# Editing a minibinder against a penicillinase repressor

The target was a penicillinase repressor from Planctomycetota: MIILAKLRLILVTALNLLDSIAMARPGSEHPTNLELEILKVLWEEAPLPVREVRARLESQAQRPLAHSSVITMLNIMYDKGFLYRKKVGKSFHFSPRVRKDQIAGGIIDDLLSRLFDGSPSAMMLNLLENKEVDADELTELRKLITRKTREQEK

The starting binder was a 70-residue minibinder: DDPFVSRLAYYYRRGRLSLRQMVELLRDRLEELEERGDEEGMERFARSVVELAREVLRSYMFEAEEEEEQ

Modelled complex:
Amino acid sequence: MIILAKLRLILVTALNLLDSIAMARPGSEHPTNLELEILKVLWEEAPLPVREVRARLESQAQRPLAHSSVITMLNIMYDKGFLYRKKVGKSFHFSPRVRKDQIAGGIIDDLLSRLFDGSPSAMMLNLLENKEVDADELTELRKLITRKTREQEK
Amino acid sequence: DDPFVSRLAYYYRRGRLSLRQMVELLRDRLEELEERGDEEGMERFARSVVELAREVLRSYMFEAEEEEEQ
């Protein structure tokens, strides 16, 4: 009783300190790596209960994570607006609220703004000049550019 | 010592878990341990969290000093 009350006070104090640091250093609006791995699982198949999300993380992402950690992470992602949550029987099932292209687009836009002055061509030029791109990849890129150009003519 | 805290710290250090997310997960575990009345588990959890908090605080103070220099 008394020992648990003292331990609780110590814990709350430490957690409040950590929370203050987290608030002083605002997080990125983009998903963390673990959140993205969870989204990747759910973009392939949803809705899923916690047990299935955990199993897929261990299998597809090679990420062992305790069951209680997966539950809490999924609920936090729901609160952050990344996921829908629906009660099915006695358990919650989760599905993505955000699309893959929406998330990828946000990351790319941030990089474009910060390093390439908002220029997609500068970014592509940098990639082509600094990375080895074989002939097959160049051919595929040319097909994509041709297709994209046709889409923009409208 | 606490396997839950160790797992969270591992993801946090590698940039795969934000500090905000880690704190929320730690609060959830506190509530779970309180509901169970697990005194020994609570002691292990408390030691691990305090040690983690000292590590995070040290890193935060170092980063704040670098920002002031710029």

The site on the target included a long, largely hydrophobic helix running from about Leu4 to Ala24. Nearby lay a more polar stretch around Thr32, a loop from Gln62 to Ala66, and another helix carrying Thr72, Met73 and Ile76. The binder had three helices, and at the outset the model could not place it on the target with confidence.

All structures and binding outcomes here were computed predictions, with nothing measured in an assay. Each mutant was built from the running best, initially the starting binder, and compared with it.

## The binder's helices and first loop

Taken as a pair, the binder edits Tyr11 to Gln and Gln21 to Val appeared neutral for predicted binding. They replaced an aromatic ring in helix 1 with an amide, and an amide in helix 2 with a small branched hydrocarbon. Neither version of the binder had a dependable placement, so there were no contacts to compare, and the edits were dropped.

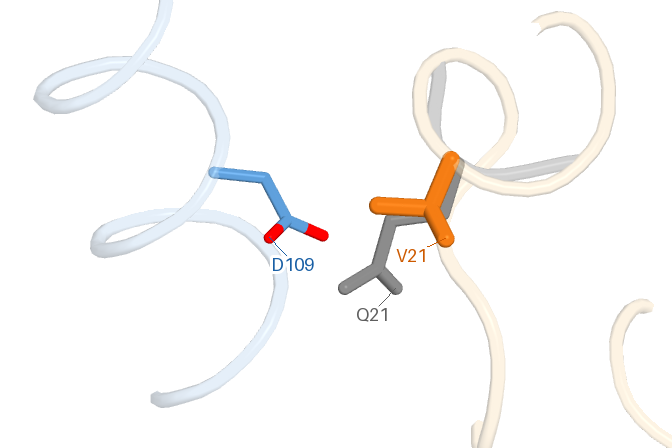
Binder Gln21 to Val near target Asp109, with the old binder laid onto the new pose; in the close-ups, the old side chain is gray, the new one orange and target residues blue. Here and below, any dashes link polar atoms that lie close in one sampled model; some don't hold up in repeat predictions, and the text doesn't count them.

The Leu17 to Val mutant was predicted to bind about as well as the running best. This edit shortened a hydrophobic side chain in the binder's first loop, between helices 1 and 2. The binder's position remained uncertain, and leucine stayed.

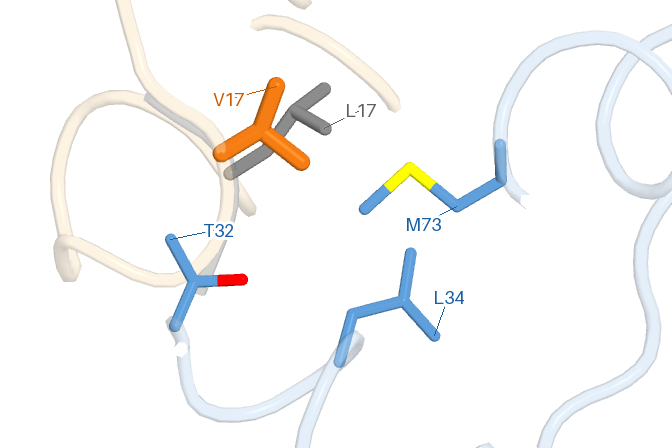
Binder Leu17 to Val, with target Thr32, Leu34 and Met73.

Next came Phe4 to Gln with Tyr60 to Val, which together tended to leave modelled binding alone. The binder gave up aromatic rings in helices 1 and 3, but without a settled pose this said little about what either ring could offer. Neither edit was kept.

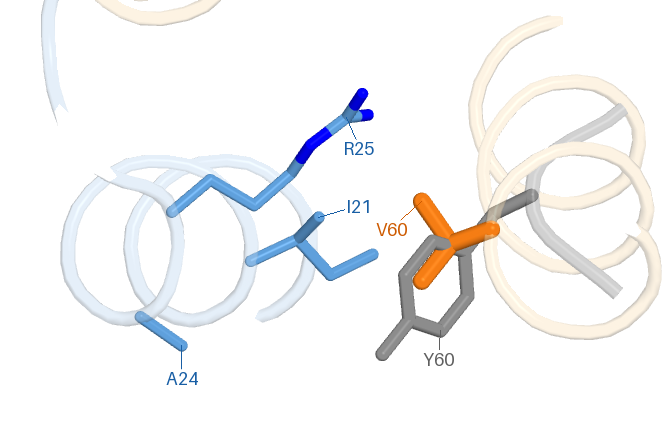
Binder Tyr60 to Val, with target Ile21, Ala24 and Arg25.

Taken together, Gly15 to Asn and Met42 to Tyr appeared to make little difference to computed binding. The binder's first loop lost a flexible glycine and helix 3 gained a bulky ring. No reliable interface emerged, and the starting binder remained the running best.

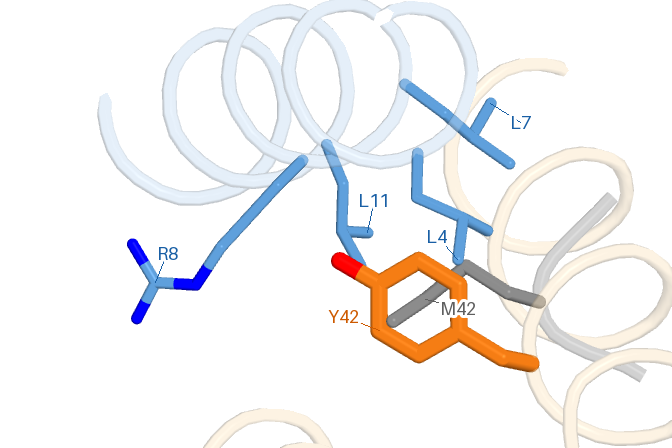
Binder Met42 to Tyr, with target Leu4, Leu7, Arg8 and Leu11.

The Gln21 to Asp mutant was essentially no different from the running best in predicted binding. A negative charge at this position in binder helix 2 left the placement as unclear as the neutral amide had, so glutamine was retained.

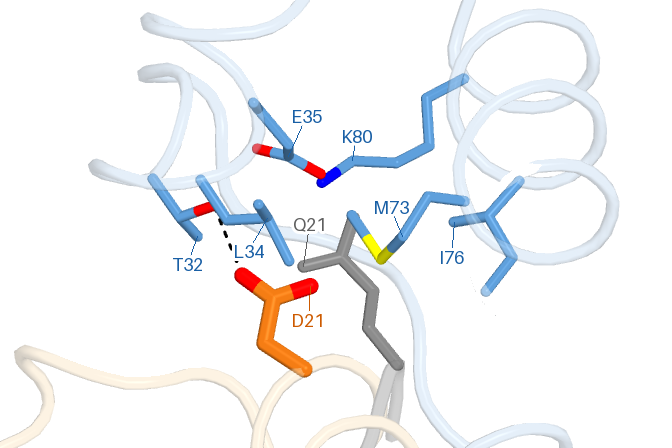
Binder Gln21 to Asp, with target Thr32, Leu34, Glu35, Met73, Ile76 and Lys80.

Then came Tyr11 to Ile with Met42 to Ala, a pair that worsened predicted binding and was discarded. Both binder side chains became smaller, which might have cost useful hydrophobic surface. With no trustworthy pose before or after, however, contacts could not explain the decline, and neither edit could be singled out.

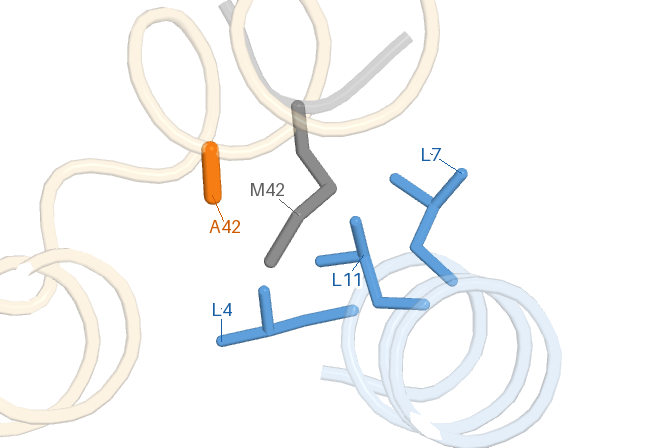
Binder Met42 to Ala, with target Leu4, Leu7 and Leu11.

In combination, Leu8 to Gln and Arg20 to Ile appeared binding-neutral in the model. Binder helix 1 became more polar, while helix 2 exchanged a positive charge for a hydrophobic group. The docking was still unresolved, and neither edit went forward.

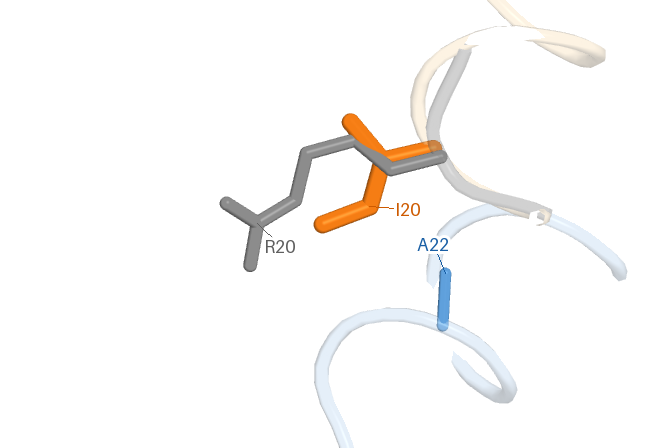
Binder Arg20 to Ile near target Ala22, with the old binder laid onto the new pose.

The Arg16 to Asp mutant was predicted to be a far stronger binder than the running best, and took its place. Where the arginine version had no reliable pose, Asp16 in the binder's first loop had defined contacts. It rested against target Arg63 and formed a salt bridge with it, while backbone hydrogen bonds tied it to target Thr32 and Leu34.

Charge offered a likely explanation. An arginine here would have brought a positive charge toward target Arg63, whereas aspartate supplied a complementary negative one. That attraction may have helped the loop settle close enough for its backbone to pair with the target's.

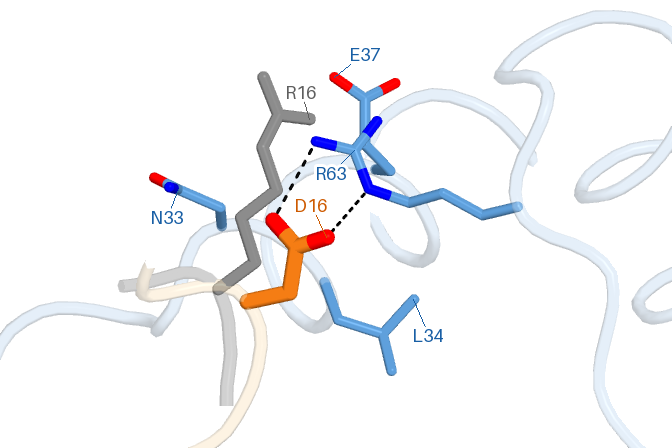
Binder Arg16 to Asp, with target Asn33, Leu34, Glu37 and Arg63.

## Helix 2 against the target's helices

The next mutant combined Glu24 to Arg with Leu30 to Phe, which improved predicted binding, and both edits were carried forward. Binder Glu24 had touched target Ile76, and the longer arginine reached Thr72 as well. Farther along helix 2, binder Leu30 had lain against target Leu11, and the phenylalanine ring covered both Leu11 and Val12.

Elsewhere, binder Gln21 gained a hydrogen bond to target Thr32 and binder Ala46 met target Leu7, while binder Met42 lost touch with target Leu4 and Leu7. The larger side chains plausibly buried more of the target's helical surfaces, since even arginine has a hydrocarbon stem that can pack. Because the edits arrived together, neither could take the credit alone.

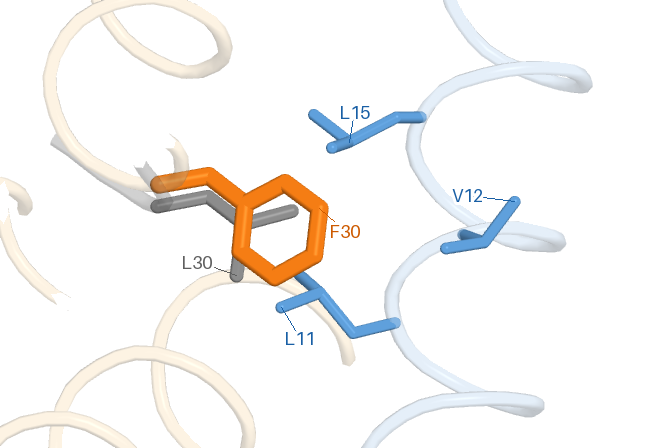
Binder Leu30 to Phe, with target Leu11, Val12 and Leu15.

## The first loop beside target Thr32 and Arg63

Taken on its own, Ser18 to His appeared to strongly disfavor binding in the model. The binder's small serine had only grazed target Thr32, and histidine pressed against it. Binder Asp16 gained a hydrogen bond to target Asn33 but stopped packing against Arg63. The backbone hydrogen bond between binder Gly15 and target Asn33 disappeared, as did the hydrogen bond from binder Gln21 to target Thr32.

One reading was that the ring crowded Thr32 and disturbed the polar contacts around it, so closer contact did not mean a better fit. Serine stayed.

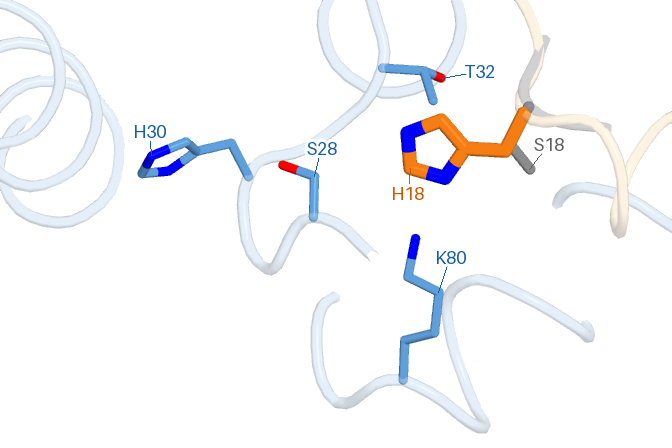
Binder Ser18 to His, with target Ser28, His30, Thr32 and Lys80.

The Asp16 to Ser mutant was predicted to be a far weaker binder than the running best. Serine preserved the backbone hydrogen bonds to target Thr32 and Leu34, but lost the salt bridge to Arg63 and the packing against Asn33 and Arg63. Binder Tyr11 also let go of target Arg63 and the backbone of Pro64. Binder Arg14 no longer sat near the like charge of target Arg63, but any relief was evidently too small to compensate.

Removing the original arginine therefore seemed to be only part of aspartate's benefit. The negative charge itself probably mattered, perhaps by holding the target's Arg63 loop against the binder. Aspartate was retained.

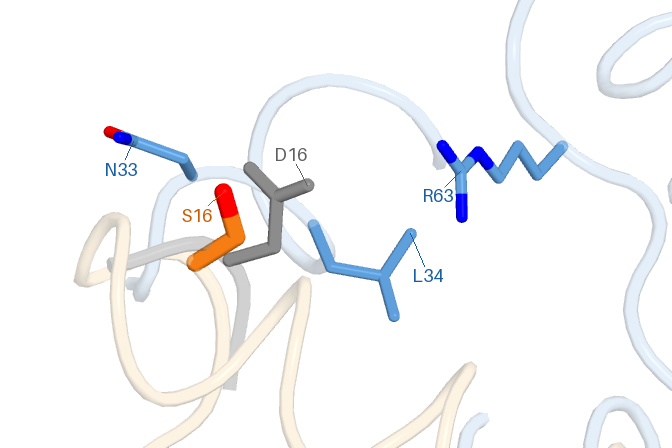
Binder Asp16 to Ser, with target Asn33, Leu34 and Arg63.

## Helix 3 along the target's hydrophobic helix

Next was Tyr60 to Ala, which tended to leave predicted binding alone. The binder's tyrosine had leaned on target Ile21, which alanine scarcely reached. Losing the ring at so little cost suggested that this contact near the end of helix 3 contributed little, though the edit offered no gain and was not kept.

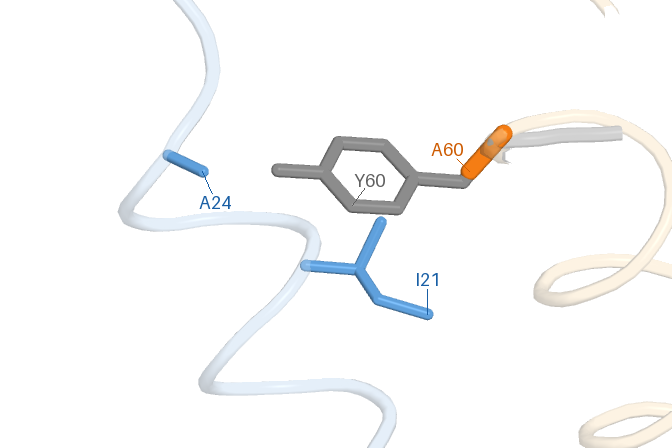
Binder Tyr60 to Ala, with target Ile21 and Ala24.

By itself, Ala46 to Ile appeared neutral for computed binding. The binder's alanine already met target Leu7 and Leu11, and isoleucine added Arg8. Meanwhile, binder Phe30 lost contact with target Val12, and binder Val49 with target Leu15. The added bulk may simply have traded packing in one place for packing in another, and alanine remained.

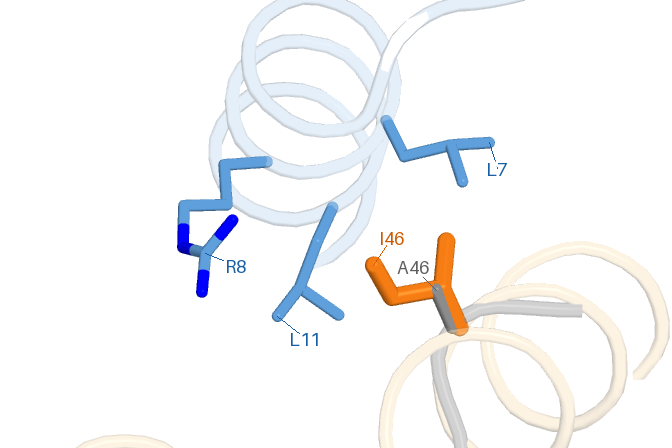
Binder Ala46 to Ile, with target Leu7, Arg8 and Leu11.

The Ala46 to Met mutant was also about level with the running best in predicted binding. The long, flexible methionine kept target Leu7 and Leu11 and extended to Leu4 and Arg8. However, binder Phe30 again parted from target Val12, binder Gln21 left target Met73, and binder Gly15 lost its backbone hydrogen bond with target Asn33. Position 46 seemed to tolerate larger hydrophobic residues without profiting from them, and the running best was unchanged.

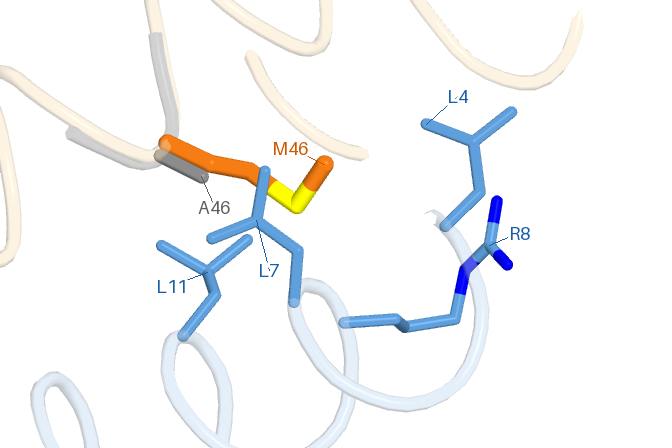
Binder Ala46 to Met, with target Leu4, Leu7, Arg8 and Leu11.

## Around target Leu65 and Met73

Then came Tyr11 to Asn with Leu17 to Phe, which sharply worsened modelled binding. Binder Tyr11 had lain against target Arg63 and Leu65 and hydrogen-bonded to the backbone of Pro64, while binder Leu17 had nestled against target Leu34 and Met73. Neither replacement held any consistent contact with the target. Binder Arg7 also came away from target Pro64, and binder Asp16 lost its packing against target Asn33 and Arg63.

Asparagine may have been too short to do the tyrosine's job, and phenylalanine too bulky for the leucine's space. Either or both could have caused the loss, and both were discarded.

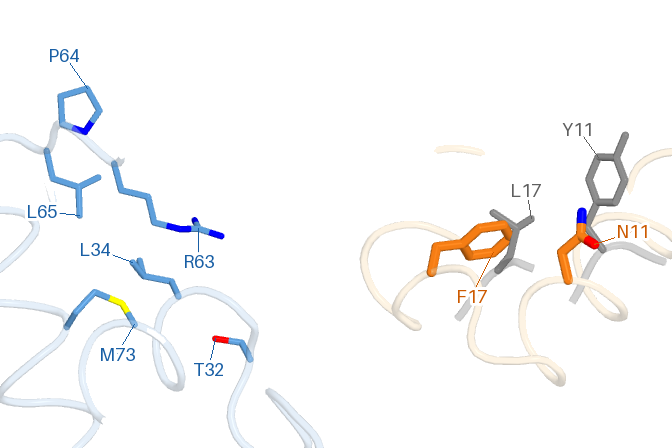
Binder Leu17 to Phe and Tyr11 to Asn, with target Thr32, Leu34, Arg63, Pro64, Leu65 and Met73.

Taken on its own, Leu25 to Ile appeared to favor binding in the model, and it was kept. Both side chains reached from binder helix 2 to target Ser69, Thr72 and Met73, so the local contacts did not explain the gain. Elsewhere, binder Phe4 met target Ala66, binder Asp16 hydrogen-bonded to target Asn33, and binder Arg20 hydrogen-bonded to the backbone of target Arg25. Isoleucine branches closer to the backbone than leucine, which may have subtly reseated the binder.

Binder Gly15 lost its backbone bond with target Asn33, and binder Asp16 lost its packing against target Arg63 while keeping the salt bridge. The same losses had accompanied Ser18 to His, so they alone probably did not account for that mutant's decline.

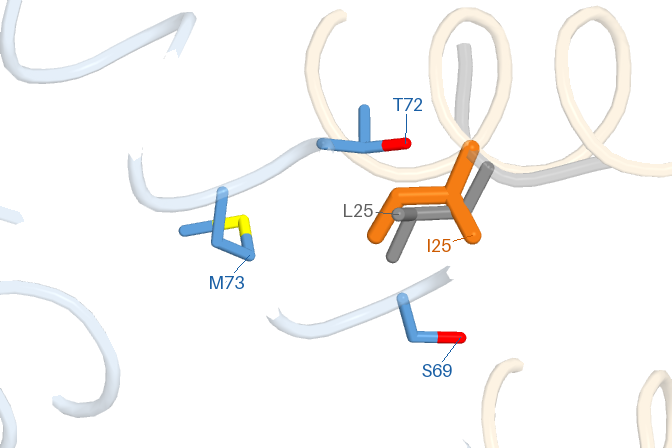
Binder Leu25 to Ile, with target Ser69, Thr72 and Met73.

## The whole interface

The best design overall carried Arg16 to Asp, Glu24 to Arg, Leu25 to Ile and Leu30 to Phe. It had a confidently modelled interface and was predicted to bind far better than the starting binder.

Its sequence was: DDPFVSRLAYYYRRGDLSLRQMVRILRDRFEELEERGDEEGMERFARSVVELAREVLRSYMFEAEEEEEQ

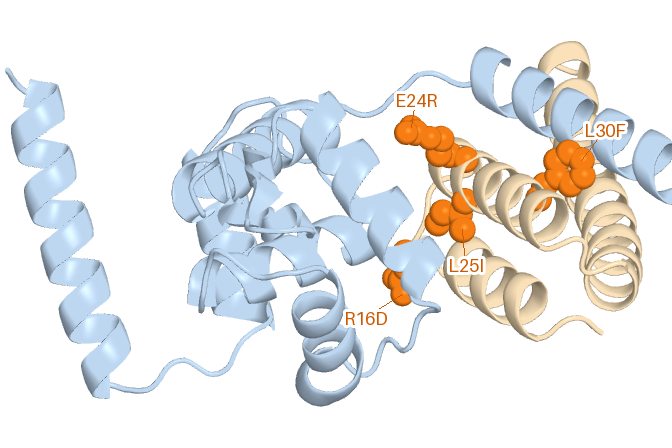
The final complex, with the target in pale blue, the binder in pale orange and the side chains that differ from the start as orange spheres.

Above all, the predictions favored aspartate at binder position 16, pairing with target Arg63 beside backbone hydrogen bonds to Thr32 and Leu34. Around it, they favored a small serine at position 18 and the combination of Tyr11 and Leu17. On helix 2, they preferred isoleucine at position 25 against target Ser69, Thr72 and Met73, along with the jointly tested long arginine at 24 and aromatic ring at 30.

The favored design also covered the target's long helix with hydrophobic side chains, including binder Val23, Leu26, Val49, Val56 and Leu57. Salt bridges joined binder Arg27 to target Asp19, binder Glu34 to target Arg8, and binder Glu63 to target Arg25, although no mutant tested these hydrophobic or charged positions.

The predictions were indifferent to extra hydrophobic bulk at binder position 46 and to losing the ring at 60. They argued against arginine or serine at 16, histidine at 18, and combining asparagine at 11 with phenylalanine at 17.